# Antibody variants against a Nitrospirota HEPN domain-containing protein

The starting design was an antibody Fv that sat across helices and loops of its target, a HEPN domain-containing protein from Nitrospirota. All structures and binding effects described here came from computation rather than measurement.

Target sequence: MTDEAIPKEIARALEVLGLTLPVTTEDLERAKRVQLYTWNPARYANLTNNPKKYMEAYKKAEEMTSLVEASYALLCAVLVPDDTPDNSSPL

Starting design: VH: QVQLVQSGAEVKKPGASVKVSCKASGYIIAYYFYHWVRQAPGQGLEWMGRINGLIGETKYAPRLQDRVTMTRDTSTSTVYMELSSLRSEDTAVYYCARSNQGKLDYWGQGTTVTVSS VL: DVVMTQSPLSLPVTLGQPASISCKSSQSLLASDGKNKLNWFQQRPGQSPRRLIYWGSNRASGVPDRFSGSGSGTDFTLKISRVEAEDVGVYYCMQHIQSPYTFGQGTRLEIK

Predicted structure:
């Protein structure tokens, strides 16, 4: 099956990072940092007196952190050319 | 199996253009970079340039940048290389190769282009 | 442009014996990510090139373990521990630290 548009996995990764093409390497790194801060599981340590709600939020945060890391890795593999000496080069 | 199938041999006169195609099967071209490498008879390998399958961004060898154009068509899973103002020294086998992070893991079978008067 | 220099250019070898091919670059191929941007390819007579080694020392999938790559920076070596008849061909190193990507001149391996 051929897809003439952006493949679904790439489109999802862009959505997870809040990005639209074109992006730079710096945009990718900034987006990763922002999302990892947003979903940092440690931020839930003292949020609520309800243990069930806390555990659900913490598990969601861990799942989202993994998704952010995977999305960043995919976008780097697809978009960053080998001959980019630093991650700051345009994509 | 993953394959890159190139268009057939071409015979051209000096001053003409040639457009070589490279059709990918077994995967989506949007995930990869594609490189073109040529080899004159009895000679080594010369890198011509690359194109990103997703966004169409190109980088060409400076020696060729005035004469080479690379394009892709995601609907047909095909990348193209066009070389204009052909000269006898452009006689070569032209290869396409797939890359992710510089790992040129699959190569097309090659397309012989002969430029003679 | 990064100049890639291979030696020897012609390498006659006795079947079953080791072979060693040198590749030297005019500048370091070690990138900030810690990877040497150096590939080795094999081109058998009449065939397209085939990737053997990437990032200086990583063997590509499907490549026999008698092939190994070593080195860093500017000096790289491809070794074949025991040469077989199917190893006849031309071997190229290629840098991809910067555009344009450049190849060594090639080393022709022959069974003597």
């Amino acid at each position: 099956m051929t897809d003439e548009a952006i493949p679904k996995e790439i489109a999802r990764a862009l959505e997870v990072l809040g990005l639209t093409l074109p992006v730079t390497t710096e945009d990718l790194e900034r987006a990763k940092r922002v999302q990892l801060y947003t979903w940092n599981p440690a931020r839930y340590a003292n949020l609520t007196n309800n243990p069930k709600k806390y555990m659900e939020a913490y598990k969601k945060a861990e799942e989202m952190t993994s998704l952010v890391e995977a999305s960043y890795a995919l976008l780097c593999a697809v978009l960053v050319p080998d001959d980019t000496p630093d991650n700051s080069s345009p994509l | 199996q993953v394959q890159l199938v190139q268009s057939g041999a071409e015979v051209k006169k000096p001053g003409a253009s040639v457009k070589v195609s490279c059709k990918a099967s077994g995967y989506i071209i949007a995930y990869y970079f594609y490189h073109w490498v040529r080899q004159a008879p009895g000679q080594g390998l010369e890198w011509m340039g690359r194109i990103n399958g997703l966004i169409g961004e190109t980088k060409y060898a400076p020696r060729l940048q005035d004469r080479v154009t690379m394009t892709r068509d995601t609907s047909t899973s095909t990348v193209y290389m066009e070389l204009s103002s052909l000269r006898s020294e452009d006689t070569a086998v032209y290869y396409c190769a797939r890359s992710n992070q510089g790992k040129l893991d699959y190569w097309g079978q090659g397309t012989t282009v002969t430029v003679s008067s | 442009d990064v100049v890639m220099t291979q030696s020897p250019l012609s390498l006659p070898v006795t079947l079953g014996q080791p072979a060693s091919i040198s590749c030297k670059s005019s500048q370091s191929l070690l990138a900030s990510d810690g990877k040497n941007k150096l590939n080795w390819f094999q081109q058998r007579p009449g065939q397209s090139p085939r990737r053997l080694i990437y990032w200086g020392s990583n063997r590509a999938s499907g490549v026999p373990d008698r092939f190994s790559g070593s080195g860093s920076g500017t000096d790289f070596t491809l070794k074949i521990s025991r040469v077989e008849a199917e190893d006849v061909g031309v071997y190229y190193c290629m840098q991809h630290i910067q555009s344009p990507y450049t190849f060594g001149q090639g080393t022709r391996l022959e069974i003597k």

Residues are numbered sequentially along each chain. Heavy-chain Ala30 and Tyr31 covered target Pro7, while heavy-chain Phe33, Asn52, Leu54 and Ile55 lined the target stretch from Val78 to Pro81. Two acidic target residues followed: Asp82 was held by the CDR-H3 backbone and light-chain His96, and Asp83 by heavy-chain Arg50 and light-chain Tyr101.

## 1. Light-chain S99T

The CDR-L3 mutation S99T gave a better predicted binder, which became the current lead. Like serine, threonine only grazed target Asp83. New contacts appeared elsewhere, including heavy-chain Leu54 against target Leu21, so the added methyl group may have acted indirectly.

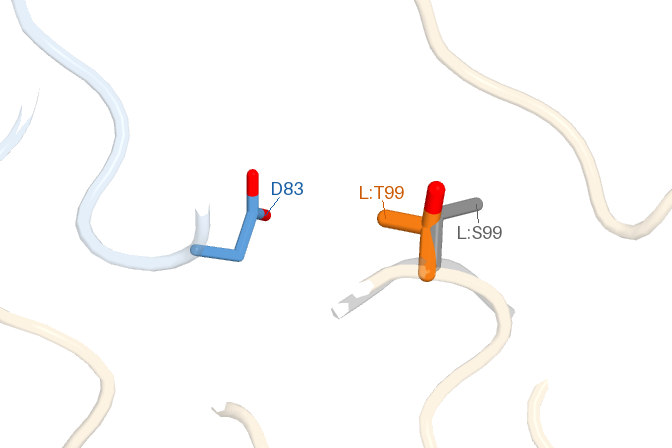
Light-chain S99T beside target Asp83, with the old side chain gray, the new one orange and the target blue. The close-ups each come from a single predicted structure, whose polar contacts are dashed; the text follows the consensus of the predictions, so the two can differ.

## 2. Heavy-chain N52Q

N52Q in CDR-H2 lowered predicted affinity. Glutamine kept the hydrogen bond to the target Val78 backbone, but heavy-chain Leu54 and Ile55 lost their packing against target Val78 and Leu79, respectively. In this background, the longer amide may have displaced its neighbours.

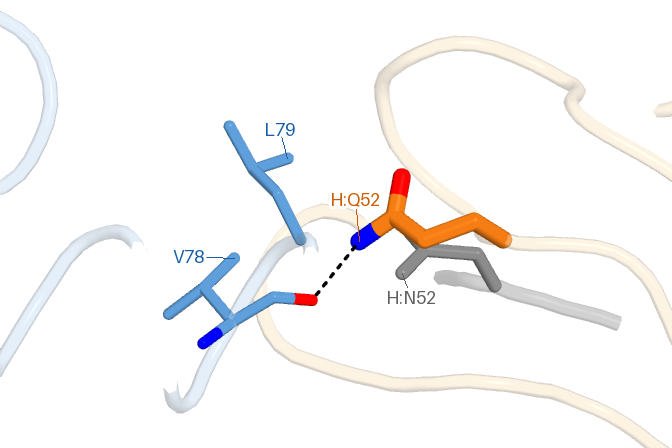
Heavy-chain N52Q with target Val78 and Leu79.

## 3. Heavy-chain Q101M and light-chain T99S

Q101M in CDR-H3, combined with the reversion T99S, was inferior to the current lead by the score. Glutamine had rested against target Asp82, which methionine only brushed. Light-chain His96 gained a hydrogen bond to that aspartate, but light-chain Tyr101 lost one to target Asp83. Because the reversion undid round 1, methionine's share was unclear.

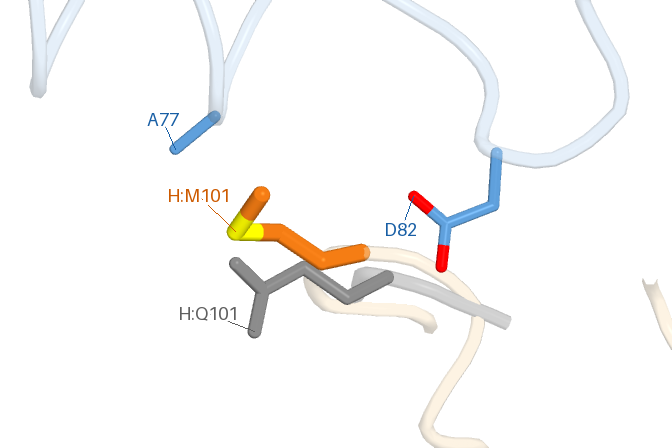
Heavy-chain Q101M with target Ala77 and Asp82.

## 4. Heavy-chain L54E

With L54E in CDR-H2, the antibody was expected to be a far weaker binder. Leucine had nestled among target Ile10, Leu21, Val78 and Leu79, whereas the variant could not be placed reliably. The likely cause was the cost of burying a charge in this hydrophobic patch.

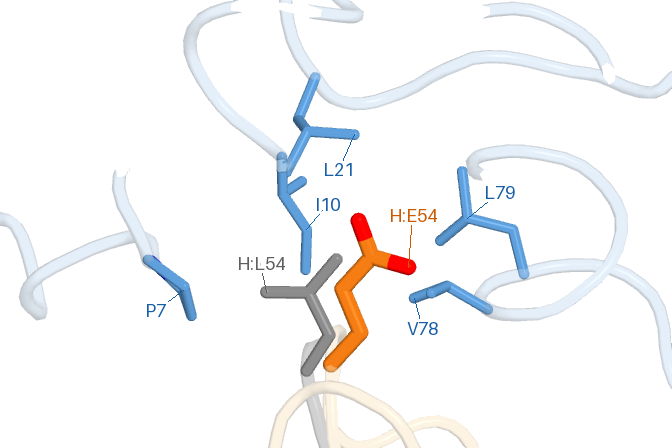
Heavy-chain L54E laid onto the earlier pose, with target Ile10, Leu21, Val78 and Leu79.

## 5. Heavy-chain Y31D

Predicted affinity was also much lower with Y31D in CDR-H1. Tyrosine had covered target Pro7, Ile10 and Leu74 and hydrogen-bonded to target Glu9. No dependable binding mode emerged with aspartate, which lacks the ring and would probably repel that glutamate.

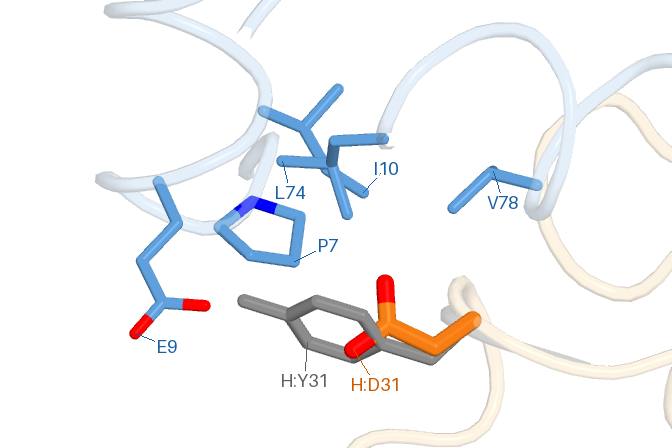
Heavy-chain Y31D laid onto the earlier pose, with target Pro7, Glu9, Ile10 and Leu74.

## 6. Light-chain T99H

T99H in CDR-L3 was expected to hurt binding. Histidine turned a marginal contact with target Asp83 into packing and a hydrogen bond, but heavy-chain Arg50 lost its salt bridge to the same residue, and heavy-chain Ile55 came away from target Leu79. The losses apparently outweighed the gain.

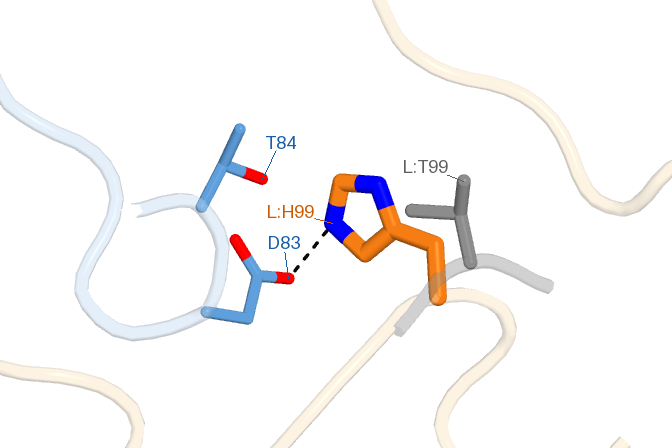
Light-chain T99H with target Asp83 and Thr84.

## 7. Heavy-chain N52S

N52S produced a poorer predicted binder. Serine seemed too short to retain asparagine's hydrogen bond to the target Val78 backbone, and a new contact between heavy-chain Ile55 and target Leu21 did not compensate.

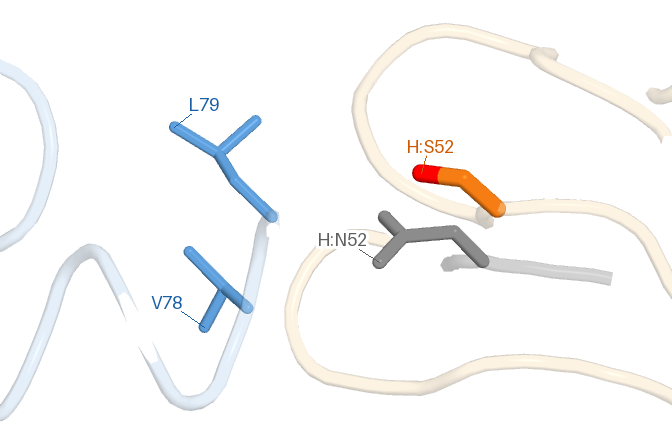
Heavy-chain N52S with target Val78 and Leu79.

## 8. Light-chain S32A

S32A in CDR-L1 left predicted affinity about the same and was not kept. Serine had only skimmed target Ser89, and alanine had no consistent partner, suggesting a peripheral position. Elsewhere, light-chain His96 gained a hydrogen bond to target Asp82.

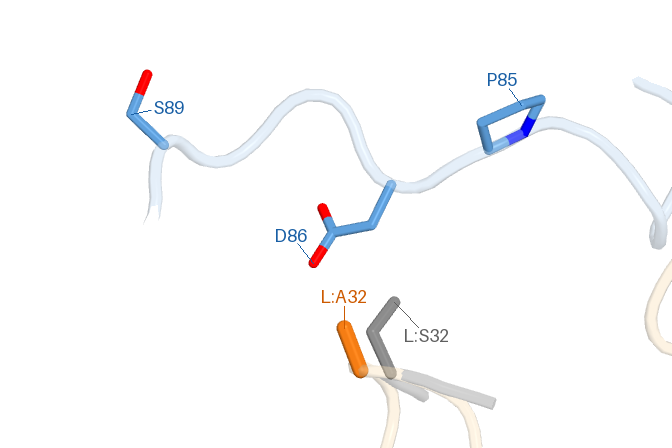
Light-chain S32A with target Pro85, Asp86 and Ser89.

## 9. Heavy-chain R50Y

The CDR-H2 variant R50Y was expected to be a weaker binder. Arginine had lain against target Pro81 and formed a salt bridge with target Asp83. Uncharged tyrosine scarcely contacted either, supporting a role for the charge pair.

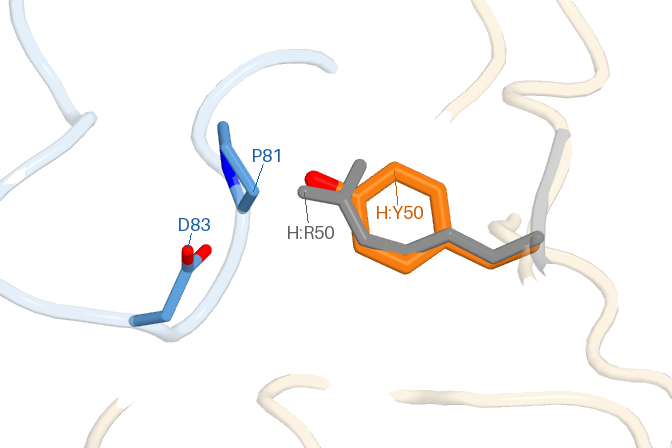
Heavy-chain R50Y with target Pro81 and Asp83.

## 10. Heavy-chain I55Q and N100Q

Together, I55Q in CDR-H2 and N100Q in CDR-H3 gave higher predicted affinity, and both entered the current lead. Heavy-chain Gln55 preserved isoleucine's packing against target Leu79, while adding a hydrogen bond to the target Val23 backbone. Heavy-chain position 100 had no stable contact before or after. The new bond was a plausible explanation, but neither mutation was tested alone.

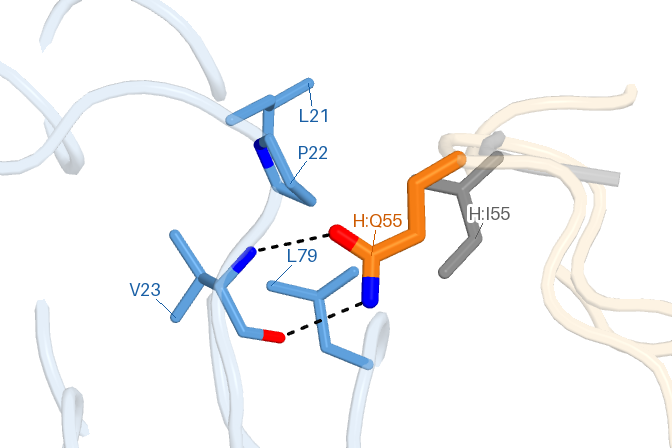
Heavy-chain I55Q with target Leu21, Pro22, Val23 and Leu79.

## 11. Heavy-chain N52W and Q55L

Pairing N52W with Q55L made a far poorer predicted binder. The two amides had hydrogen-bonded to the target backbone at Val78 and Val23, and the variant had no reliable placement. Losing those bonds, crowding by tryptophan, or both could have been responsible.

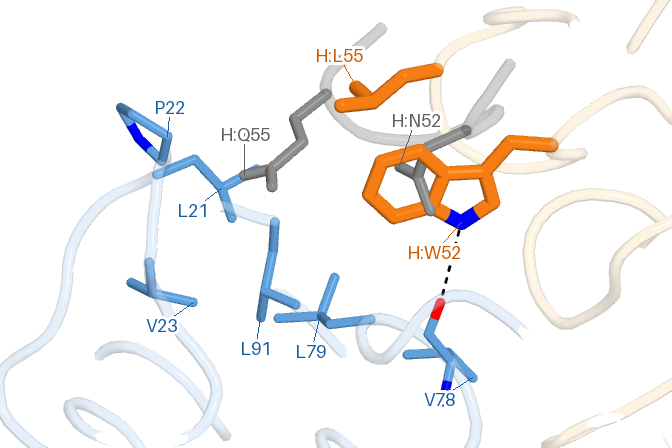
Heavy-chain N52W and Q55L with target Leu21, Val23, Val78 and Leu79.

## 12. Heavy-chain N52Q

Retested on the current lead, N52Q was about equal by the score and was not adopted. Its backbone hydrogen bond moved from target Val78 to Leu79, against which it also packed. Heavy-chain Gln55 reached target Leu21, while light-chain Thr99 lost contact with target Asp83. The contrast with round 2 suggested that glutamine's fit depended on the surrounding residues.

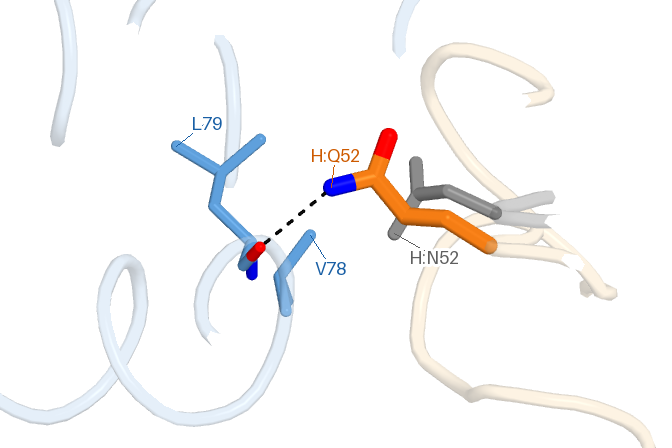
Heavy-chain N52Q with target Val78 and Leu79.

## 13. Heavy-chain I28S and N52Q

I28S in CDR-H1 together with N52Q was superior by the score, and both were carried forward. Heavy-chain Gln52 again engaged target Leu79. Serine gave up most of isoleucine's contact with target Pro7, while heavy-chain Tyr31 gained packing against target Leu74. Comparison with round 12 pointed to I28S, alone or in concert with N52Q, perhaps because the smaller residue let CDR-H1 settle.

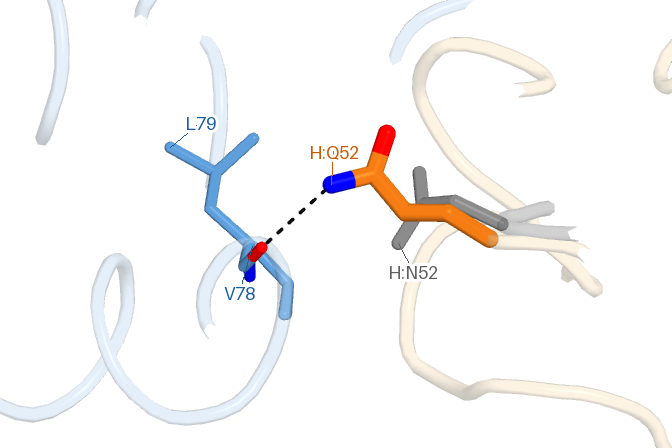
Heavy-chain N52Q beside target Val78 and Leu79.

## 14. Heavy-chain L104F

L104F in CDR-H3 was expected to help and joined the current lead. Leucine had made no lasting target contact, and phenylalanine only brushed target Asp82. However, heavy-chain His35 gained a hydrogen bond to that aspartate, and heavy-chain Gln100 and Gln101 met target Ala77. The ring may therefore have worked by shaping the loop.

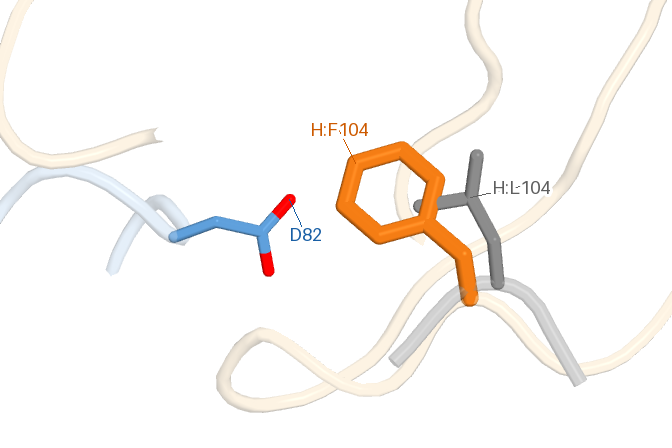
Heavy-chain L104F with target Asp82.

## 15. Heavy-chain Q100E

Predicted affinity was lower with Q100E in CDR-H3. Contact with target Ala77 disappeared, as did the hydrogen bonds from heavy-chain His35 and Ser99 to target Asp82. That aspartate instead formed a salt bridge with light-chain Lys37, close to the like-charged light-chain Asp33. The added negative charge may have pushed it out of position.

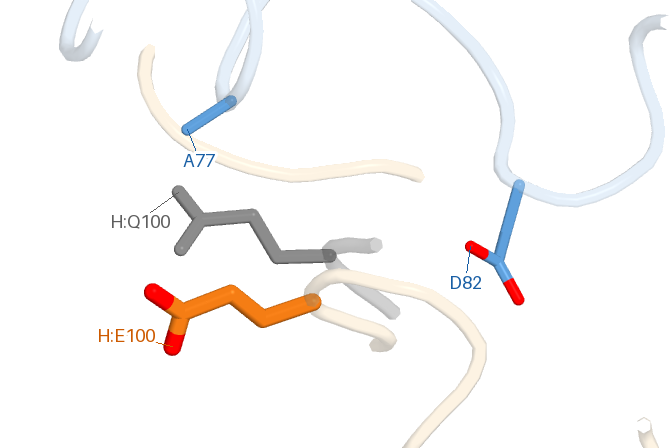
Heavy-chain Q100E with target Ala77 and Asp82.

## 16. Light-chain D33E

D33E in CDR-L1 gave a comparable predicted binder, leaving the current lead unchanged. Glutamate reproduced aspartate's contact with target Pro85 and its hydrogen bond to the target Asp86 backbone, so either length seemed acceptable. A new bond from light-chain Lys37 to the target Asp82 backbone brought no evident benefit.

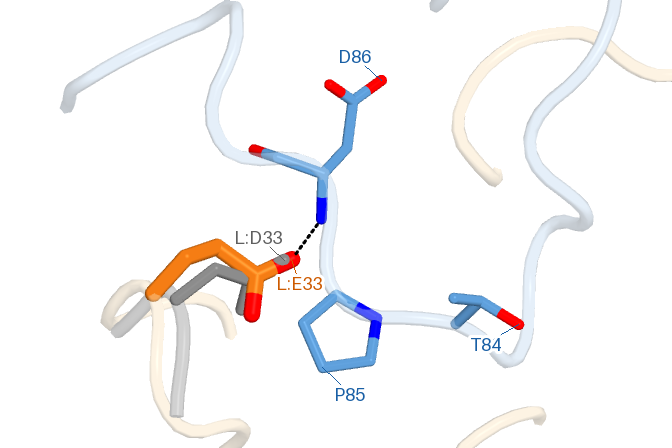
Light-chain D33E with target Thr84, Pro85 and Asp86.

## 17. Heavy-chain S99R

S99R in CDR-H3 was inferior by the score. Arginine replaced serine's hydrogen bond to target Asp82 with a salt bridge, but that aspartate lost its bonds to heavy-chain His35 and the heavy-chain Gln101 backbone. Heavy-chain Gln100 also left target Ala77. Despite its complementary charge, arginine was probably too bulky.

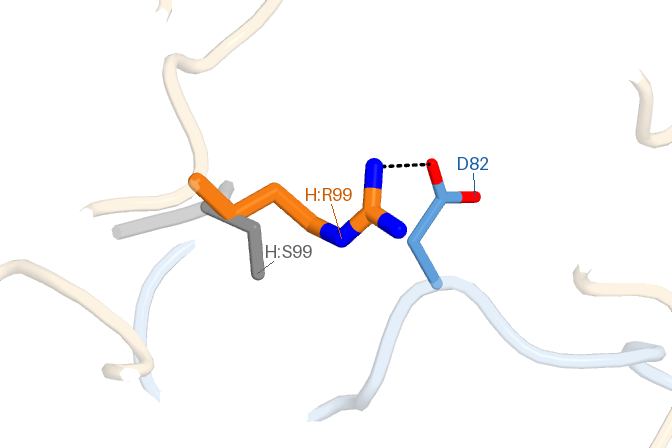
Heavy-chain S99R with target Asp82.

## 18. Heavy-chain A30F

A30F in CDR-H1 was expected neither to help nor to hurt appreciably, and was not retained. Alanine had contacted only target Pro7, whereas phenylalanine spanned target Glu4 through Pro7. The contacts did not explain why the broader coverage brought no gain.

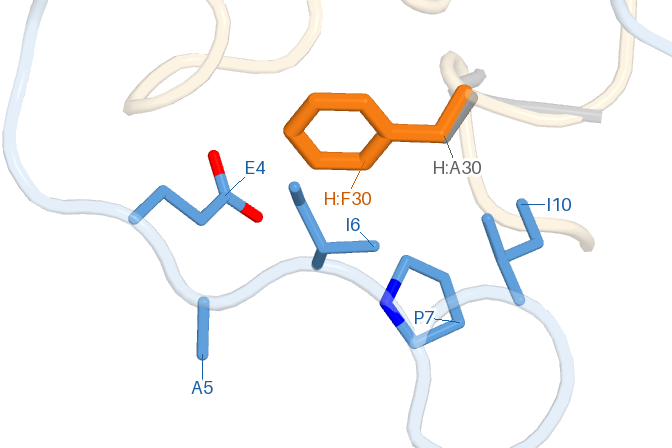
Heavy-chain A30F with target Glu4, Ala5, Ile6 and Pro7.

## The final design and the target's preferences

The best design came from round 14 and was a far better predicted binder than the start, with a confidently modelled interface. It carried heavy-chain I28S, N52Q, I55Q, N100Q and L104F, plus light-chain S99T.

Final design: VH: QVQLVQSGAEVKKPGASVKVSCKASGYSIAYYFYHWVRQAPGQGLEWMGRIQGLQGETKYAPRLQDRVTMTRDTSTSTVYMELSSLRSEDTAVYYCARSQQGKFDYWGQGTTVTVSS VL: DVVMTQSPLSLPVTLGQPASISCKSSQSLLASDGKNKLNWFQQRPGQSPRRLIYWGSNRASGVPDRFSGSGSGTDFTLKISRVEAEDVGVYYCMQHIQTPYTFGQGTRLEIK

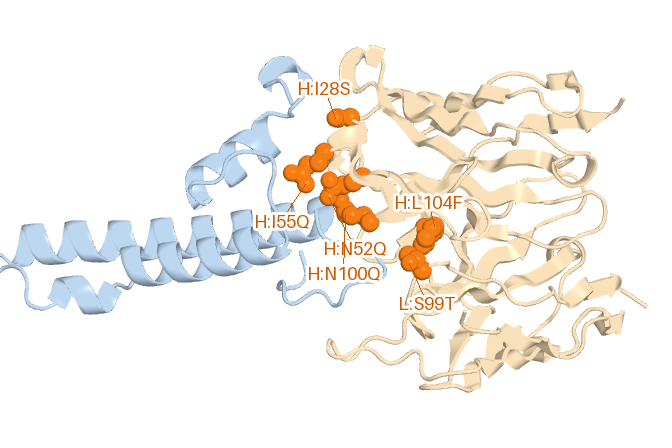
The final complex, with the target pale blue, the antibody pale orange and side chains that differ from the start as orange spheres.

On the target's hydrophobic surface, the predictions favored aromatic or aliphatic side chains: heavy-chain Tyr31 over target Pro7 and Ile10, and heavy-chain Leu54 among target Ile10, Leu21 and Leu79. Heavy-chain Phe33, never varied, covered target Leu79 to Pro81. Alongside these, amides at heavy-chain positions 52 and 55 bonded to the target backbone.

At the acidic loop, they favored a positive heavy-chain Arg50 for target Asp83, supported by light-chain Tyr101. Target Asp82 was best served by hydrogen bonds from heavy-chain His35, the small heavy-chain Ser99 and the CDR-H3 backbone, with heavy-chain Phe104 nearby.

The predictions disfavored acidic residues at heavy-chain positions 31, 54 and 100, serine at heavy-chain position 52, and hydrophobic replacement of both CDR-H2 amides. They also disfavored larger residues, such as heavy-chain Arg99 or light-chain His99, that reached a target aspartate at the expense of its existing partners.